# Mutating a nanobody against holo-[acyl-carrier-protein] synthase

Target, holo-[acyl-carrier-protein] synthase: MKVIGIGIDVVEVDRIKSSVEEFSERFLNRVFTKSEQEYCHKQKMPELHLAARFAAKEAVAKAFGTGIGTELGWLDMEILRKESGEPEVQLRGDAKEYARQRRVKQIMVSLTHAKQYAAANAVILGT

Starting nanobody (numbered sequentially, not by an antibody scheme): DVQLVESGGGLVQPGGSLRLSCAASESISNVRFMAWYRQGPGEQRELVAVISDLEIAFYADSVKGRFTISRDNAKNMVYLLMSNLRPEDTAVYYCNRRGKNPWGQGTQVTVSS

All structures and binding outcomes here were predicted by computer, and none was measured.

## Variant 1: V50M

With V50M applied to the starting design, our first baseline, predicted binding was sharply reduced. The binder's Val50, in CDR2, had rested against the target's Phe23. With methionine, the complex could not be modelled reliably. The longer, more flexible side chain may not have fitted a space suited to compact valine.

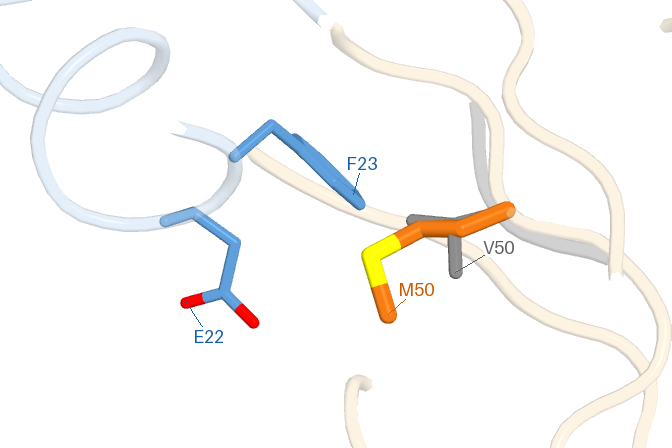
V50M beside target Glu22 and Phe23, with the old side chain gray, the new one orange and target residues blue. These views use one predicted model apiece and draw its polar contacts as dashes; only those that persist from model to model count as bonds in the text.

## Variant 2: L54Y

Predicted affinity following L54Y turned out much lower. The binder's Leu54, in CDR2, had nestled against target Arg15, Phe27 and Phe54, and tyrosine left the binding mode uncertain. A rigid ring tipped with a hydroxyl was probably too large or too polar for this mostly hydrophobic spot.

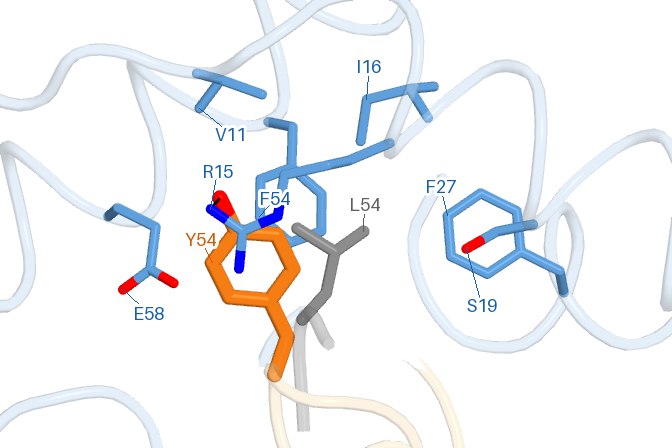
L54Y among target Arg15, Ile16, Phe27, Phe54 and their neighbours.

## Variant 3: F58N and R98Y

The short version for F58N with R98Y: much worse binding was expected. In the binder, Phe58 of CDR2 had lain against target Phe23, Arg26 and Phe27, while Arg98 of CDR3 had formed a salt bridge with target Glu22. No dependable complex emerged. An aromatic contact surface and a charge pair had been removed together, so this variant alone could not assign blame.

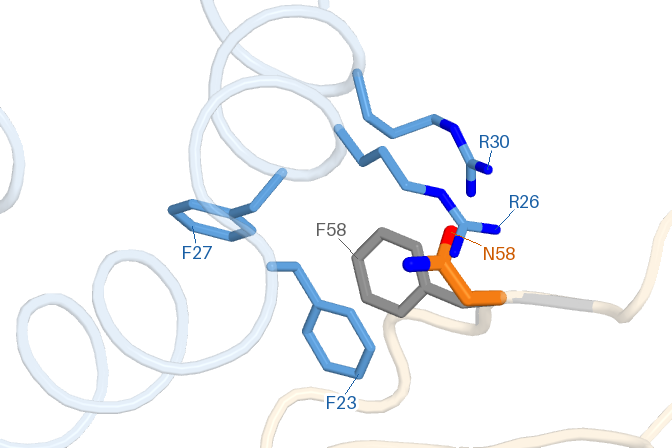
F58N, laid onto the earlier design's pose, with target Phe23, Arg26, Phe27 and Arg30.

## Variant 4: S52T

The S52T variant was predicted to gain affinity for the target. The binder's Ser52, in CDR2, had only grazed target Ser19, whereas threonine made contact with target Phe23. Binder Ile56 also reached target Val31, although binder Tyr59 lost its backbone hydrogen bond to target Arg26. Threonine's extra methyl group plausibly filled a small gap beside the aromatic ring. S52T entered the baseline.

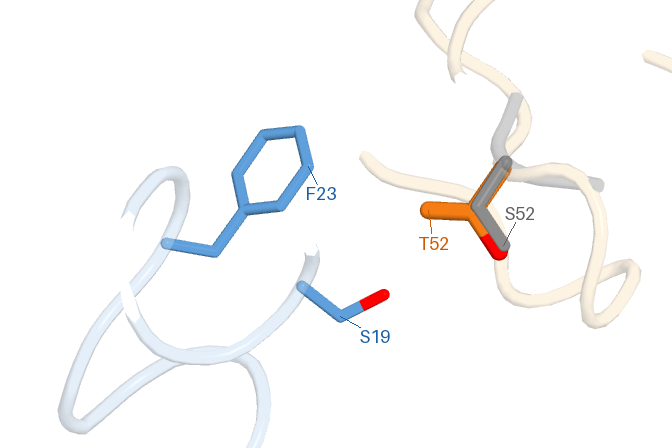
S52T beside target Ser19 and Phe23.

## Variant 5: F33D

Against the baseline, the F33D variant lost on predicted affinity. The binder's Phe33, in CDR1, had covered target Glu22 and Phe23. Aspartate gave up that coverage and placed a negative charge near Glu22, and binder Val50 also lost touch with target Phe23. Both charge repulsion and lost hydrophobic contact probably contributed.

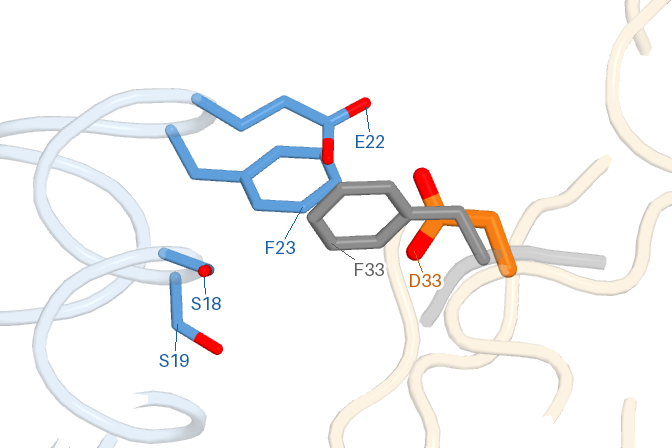
F33D with target Ser18, Ser19, Glu22 and Phe23.

## Variant 6: F58S

The computed outcome of F58S was strongly negative for binding. In the baseline, the binder's Phe58 touched target Phe23, Arg26, Phe27 and Arg30. With serine, no trustworthy pose was found. A phenyl ring can meet both aromatic rings and the hydrocarbon stems of arginines, which a small polar side chain presumably could not do.

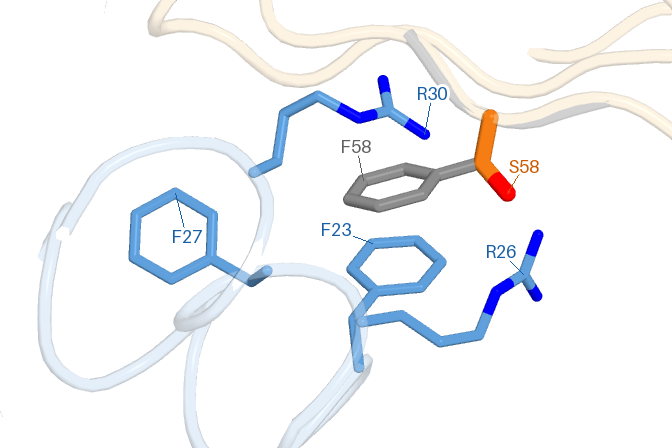
F58S, laid onto the earlier design's pose, with target Phe23, Arg26, Phe27 and Arg30.

## Variant 7: F58W

With F58W applied, modelled binding was greatly reduced. Tryptophan kept binder position 58 aromatic, yet the fit against target Phe23, Arg26, Phe27 and Arg30 gave way to an uncertain pose. Alongside the serine result, this suggested that the site needed a ring of a particular size and shape.

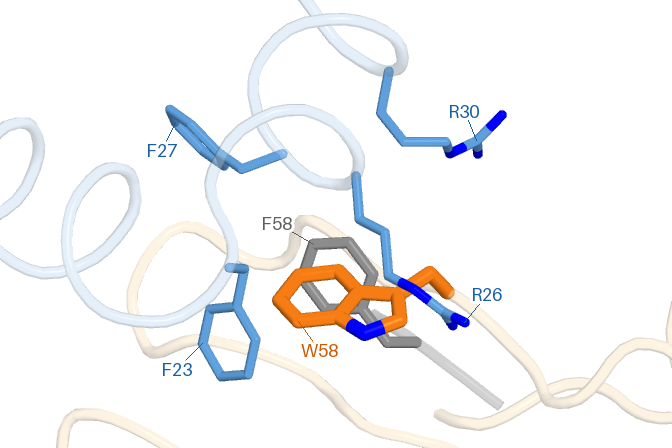
F58W with target Phe23, Arg26, Phe27 and Arg30.

## Variant 8: D53Q

Predicted affinity following D53Q turned out higher. The binder's Asp53, in CDR2, had both leaned on target Arg15 and formed a salt bridge with it. Neutral glutamine kept the contact without the bridge. Meanwhile, binder Arg32 in CDR1 left its unfavorable position near Arg15, formed a salt bridge with target Asp14 and settled against target Ser18.

The benefit may therefore have been indirect, with one charge pair exchanged for another and a repulsion relieved. A salt bridge has to be judged together with its neighbours. D53Q joined S52T in the baseline.

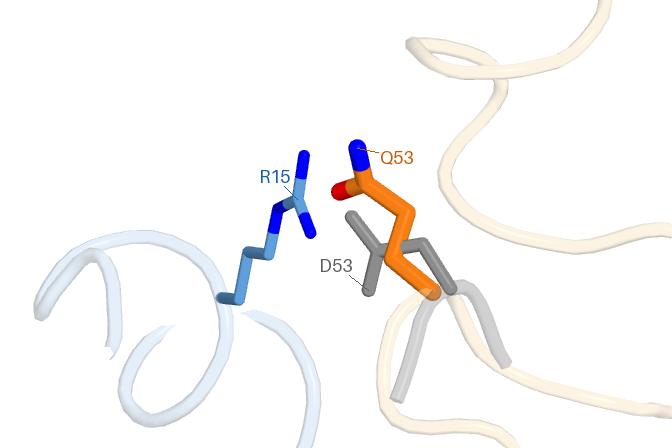
D53Q beside target Arg15.

## Variant 9: F33W

The short version for F33W: worse binding was predicted. The binder's Phe33 had spanned target Ser18, Glu22 and Phe23. Tryptophan kept the Phe23 contact and hydrogen-bonded to Glu22, but no longer lay against Ser18. Binder Arg32 also switched its salt bridge from target Asp14 to Glu22. The larger ring apparently disturbed its surroundings more than the hydrogen bond could repay.

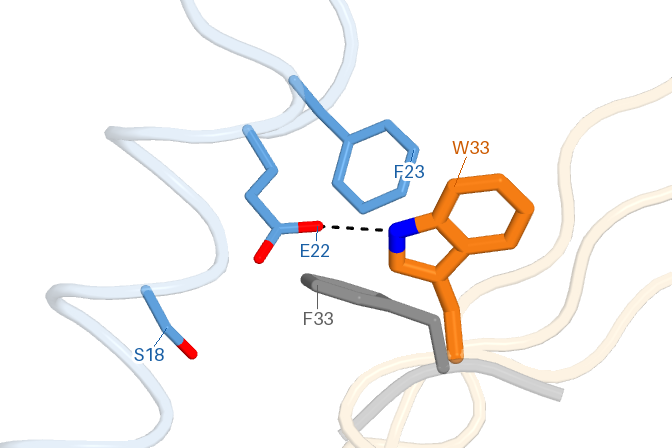
F33W with target Ser18, Glu22 and Phe23.

## Variant 10: N30D and F33W

The variant combining N30D and F33W was predicted to lose affinity. Binder position 30, in CDR1, made no lasting contact with the target as either asparagine or aspartate. Binder Trp33 touched target Glu22 and Phe23 and hydrogen-bonded to Glu22, and binder Arg32 again left target Asp14 for Glu22. This resembled F33W alone, with no sign of rescue by N30D.

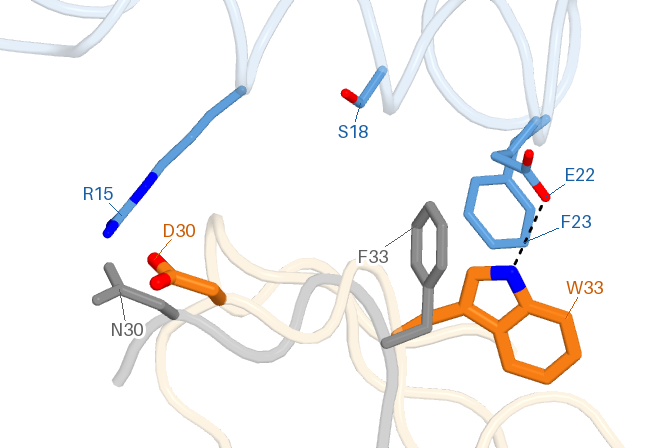
F33W and N30D with target Arg15, Ser18, Glu22 and Phe23.

## Variant 11: F58W

Against the baseline that now included D53Q, F58W lost heavily on predicted affinity. The binder's Phe58 had been seated against target Phe23, Arg26 and Phe27, and tryptophan again yielded no credible complex. The repeat on a different background strengthened the inference that the larger ring did not fit.

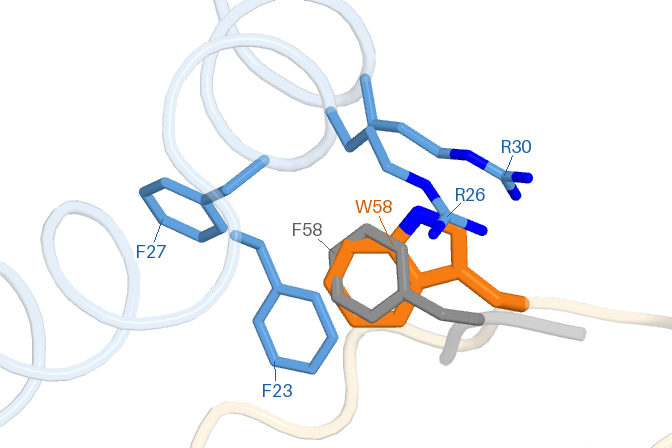
F58W beside target Phe23, Arg26, Phe27 and Arg30.

## Variant 12: A57Y

The computed outcome of A57Y was strongly negative for binding. The binder's Ala57, in CDR2, had hydrogen-bonded through its backbone to target Arg30. Tyrosine lost that bond and only brushed the arginine. Backbone bonds depend on where a loop sits, so the bulky side chain may have pushed this segment out of position.

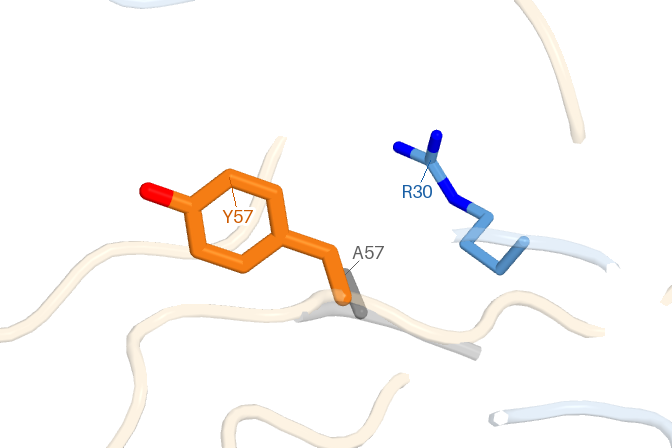
A57Y beside target Arg30.

## Variant 13: F33M and I56S

With F33M and I56S applied, predicted binding was severely reduced. Binder Phe33 had covered target Ser18, Glu22 and Phe23, while binder Ile56, in CDR2, had occupied a hydrophobic patch formed by target Phe27, Val31, Phe54 and Trp74. The variant could not be placed with confidence. Serine would be a poor filler for that patch, but neither mutation was tested alone.

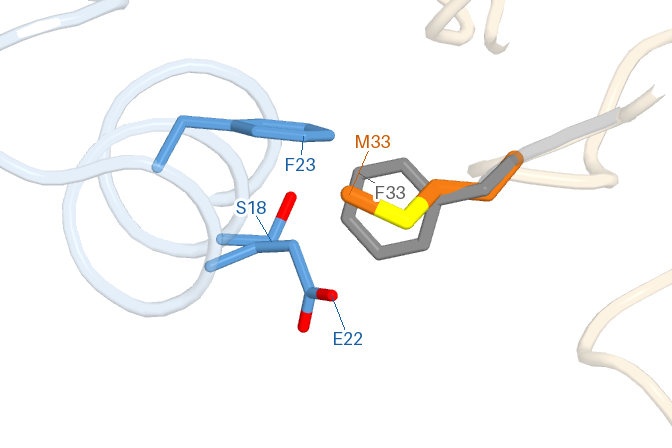
F33M, laid onto the earlier design's pose, with target Ser18, Glu22 and Phe23.

## Variant 14: F58D

Predicted affinity following F58D turned out far lower. The binder's ring contacts with target Phe23, Arg26 and Phe27 were replaced by an unresolved binding mode. Aspartate could in principle pair with a nearby target arginine, but charge apparently could not substitute for phenylalanine's shape and hydrophobic surface.

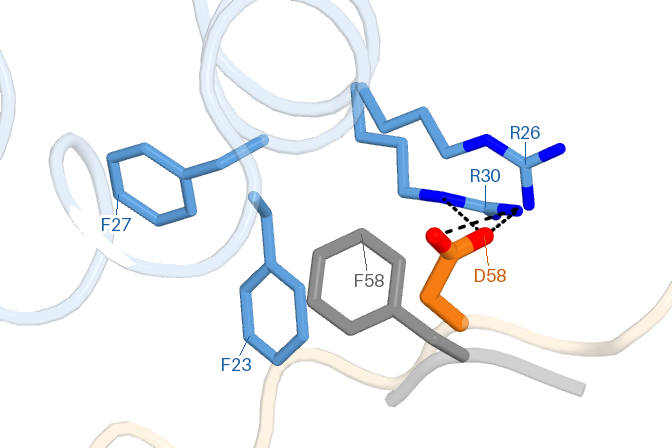
F58D with target Phe23, Arg26, Phe27 and Arg30.

## Variant 15: S29R and F33I

The short version for S29R with F33I: worse binding was expected. The binder's Ser29, in CDR1, had only skimmed target Arg15. Arginine formed a salt bridge with target Glu12 but brought its positive charge close to Arg15. Binder Ile33 kept the contact with target Phe23 while giving up Ser18 and Glu22, and binder Arg32 lost its bridge to target Asp14. Either mutation, or both, could have caused the decline.

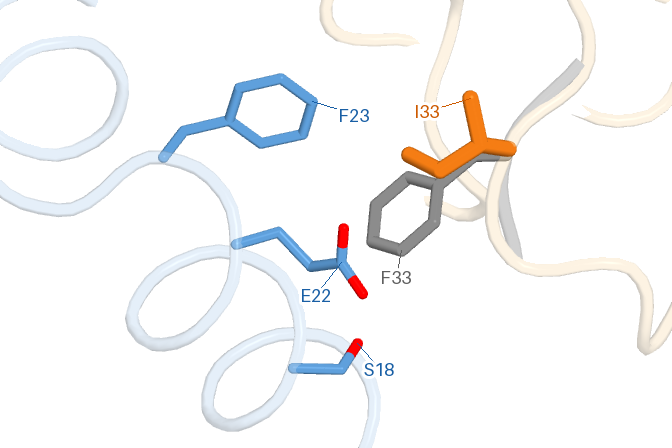
F33I with target Ser18, Glu22 and Phe23.

## Variant 16: F33Y and R98Y

The variant carrying F33Y and R98Y was predicted to keep roughly the baseline's affinity. Binder Tyr33 preserved phenylalanine's contacts with target Glu22 and Phe23, and hydrogen-bonded to the backbone of target Ser18. Binder Tyr98 replaced arginine's salt bridge to Glu22 with a hydrogen bond and close packing. The mutations may each have been neutral or may have offset one another, and neither was carried forward here.

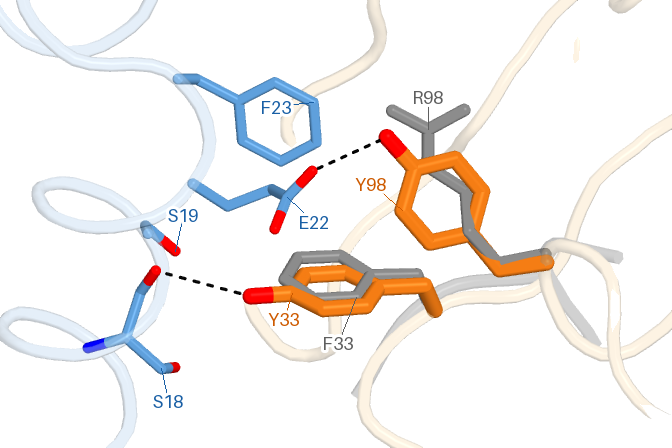
F33Y and R98Y with target Ser18, Ser19, Glu22 and Phe23.

## Variant 17: T52I

Against the baseline, the T52I variant lost by a wide margin on predicted affinity. The binder's Thr52 had touched target Phe23. Isoleucine reached target Phe27 as well, but binder Ile56 lost its contact with target Val31. The contacts did not fully explain so large a drop. Since threonine had improved on serine, the site may have had room for a methyl group but no more, or may have needed the hydroxyl too.

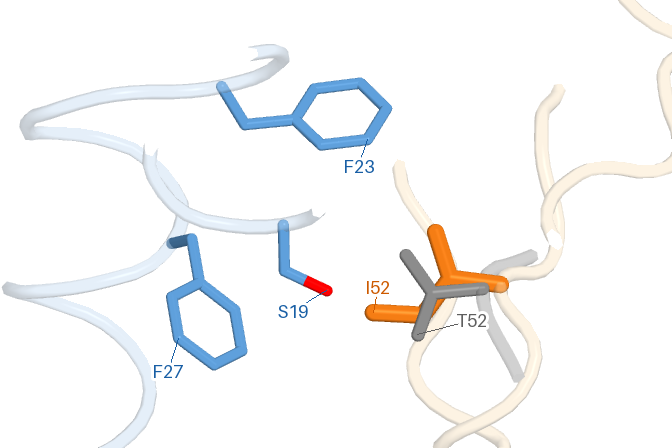
T52I with target Ser19, Phe23 and Phe27.

## Variant 18: S29A

The computed outcome of S29A was essentially flat for binding. Serine and alanine at binder position 29 both made only glancing contact with target Arg15, so the hydroxyl seemed to contribute little. The baseline stayed as it was.

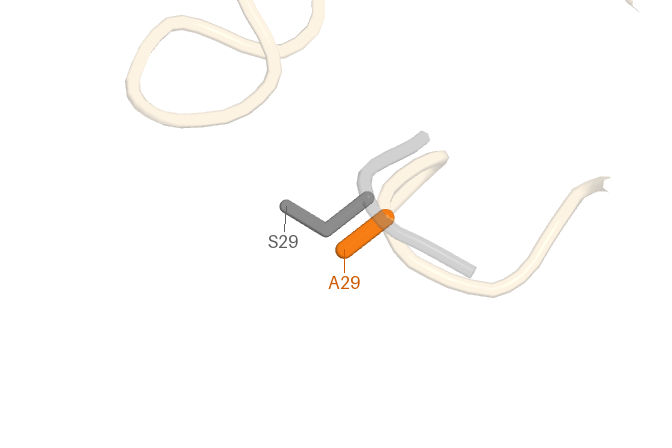
S29A, with no target residue close enough to be drawn.

## Variant 19: S29A and R98Y

With S29A and R98Y applied together, predicted binding was enhanced. Binder Ala29 remained at the fringe of target Arg15. Binder Tyr98 again traded the salt bridge with target Glu22 for a hydrogen bond and close packing.

Because S29A alone had changed little, R98Y was the likelier source of the gain, although it was never tested without a partner. Tyrosine can offer its hydroxyl to a glutamate's carboxylate while its ring covers the side chain's stem. This result also suggested that F58N had driven the loss in variant 3, and that F33Y may have masked a benefit in variant 16. Both S29A and R98Y were kept.

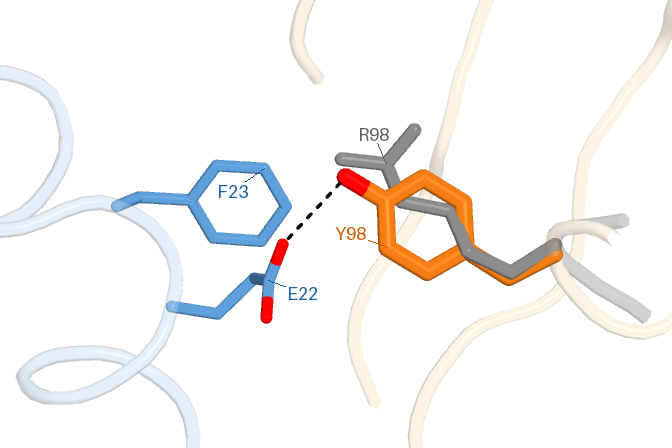
R98Y beside target Glu22 and Phe23.

## The final design

The best design overall was variant 19, carrying S29A, S52T, D53Q and R98Y. Its predicted binding was far better than that of the starting nanobody, and its interface was modelled with confidence.

Final sequence: DVQLVESGGGLVQPGGSLRLSCAASESIANVRFMAWYRQGPGEQRELVAVITQLEIAFYADSVKGRFTISRDNAKNMVYLLMSNLRPEDTAVYYCNRYGKNPWGQGTQVTVSS

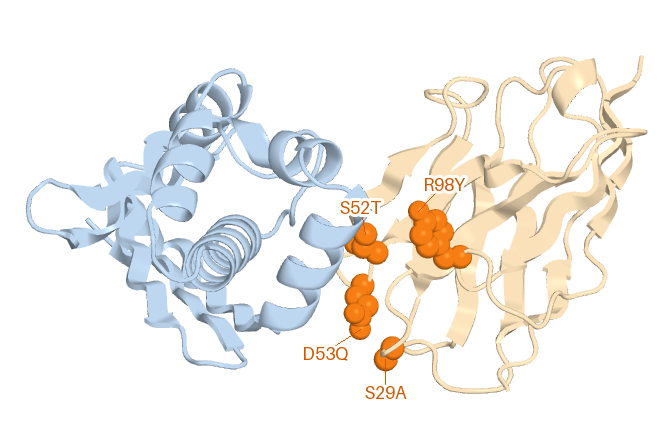
The whole final complex, with the target pale blue, the binder pale orange and the side chains that differ from the start as orange spheres.

## What this target wants from a binder

The predictions favored a closely fitted hydrophobic CDR2 against the target's helices. Binder Val50, Thr52 and Phe58 gathered around target Phe23, while binder Leu54 and Ile56 covered target Phe27 and Phe54, with Ile56 extending to target Val31 and Trp74. The preferred side chains were compact at binder position 50, threonine at 52, aliphatic at 54 and probably 56, and phenylalanine at 58. Small alanine at 57 suited the backbone bond to target Arg30.

Around that core, the predictions favored a single aromatic ring at binder position 33, preferably phenylalanine, and probably tyrosine at 98 to engage target Glu22. Neutral glutamine at binder position 53 suited target Arg15 and went with a salt bridge from binder Arg32 to target Asp14. Binder positions 29 and 30 appeared to carry little of the interface.

The changes to avoid, on these predictions, were extra bulk at binder positions 50, 54 and 57, anything like isoleucine at 52, aspartate or tryptophan at 33, and any of the tested replacements for Phe58. New hydrogen bonds and salt bridges did not compensate when the surrounding fit was disturbed.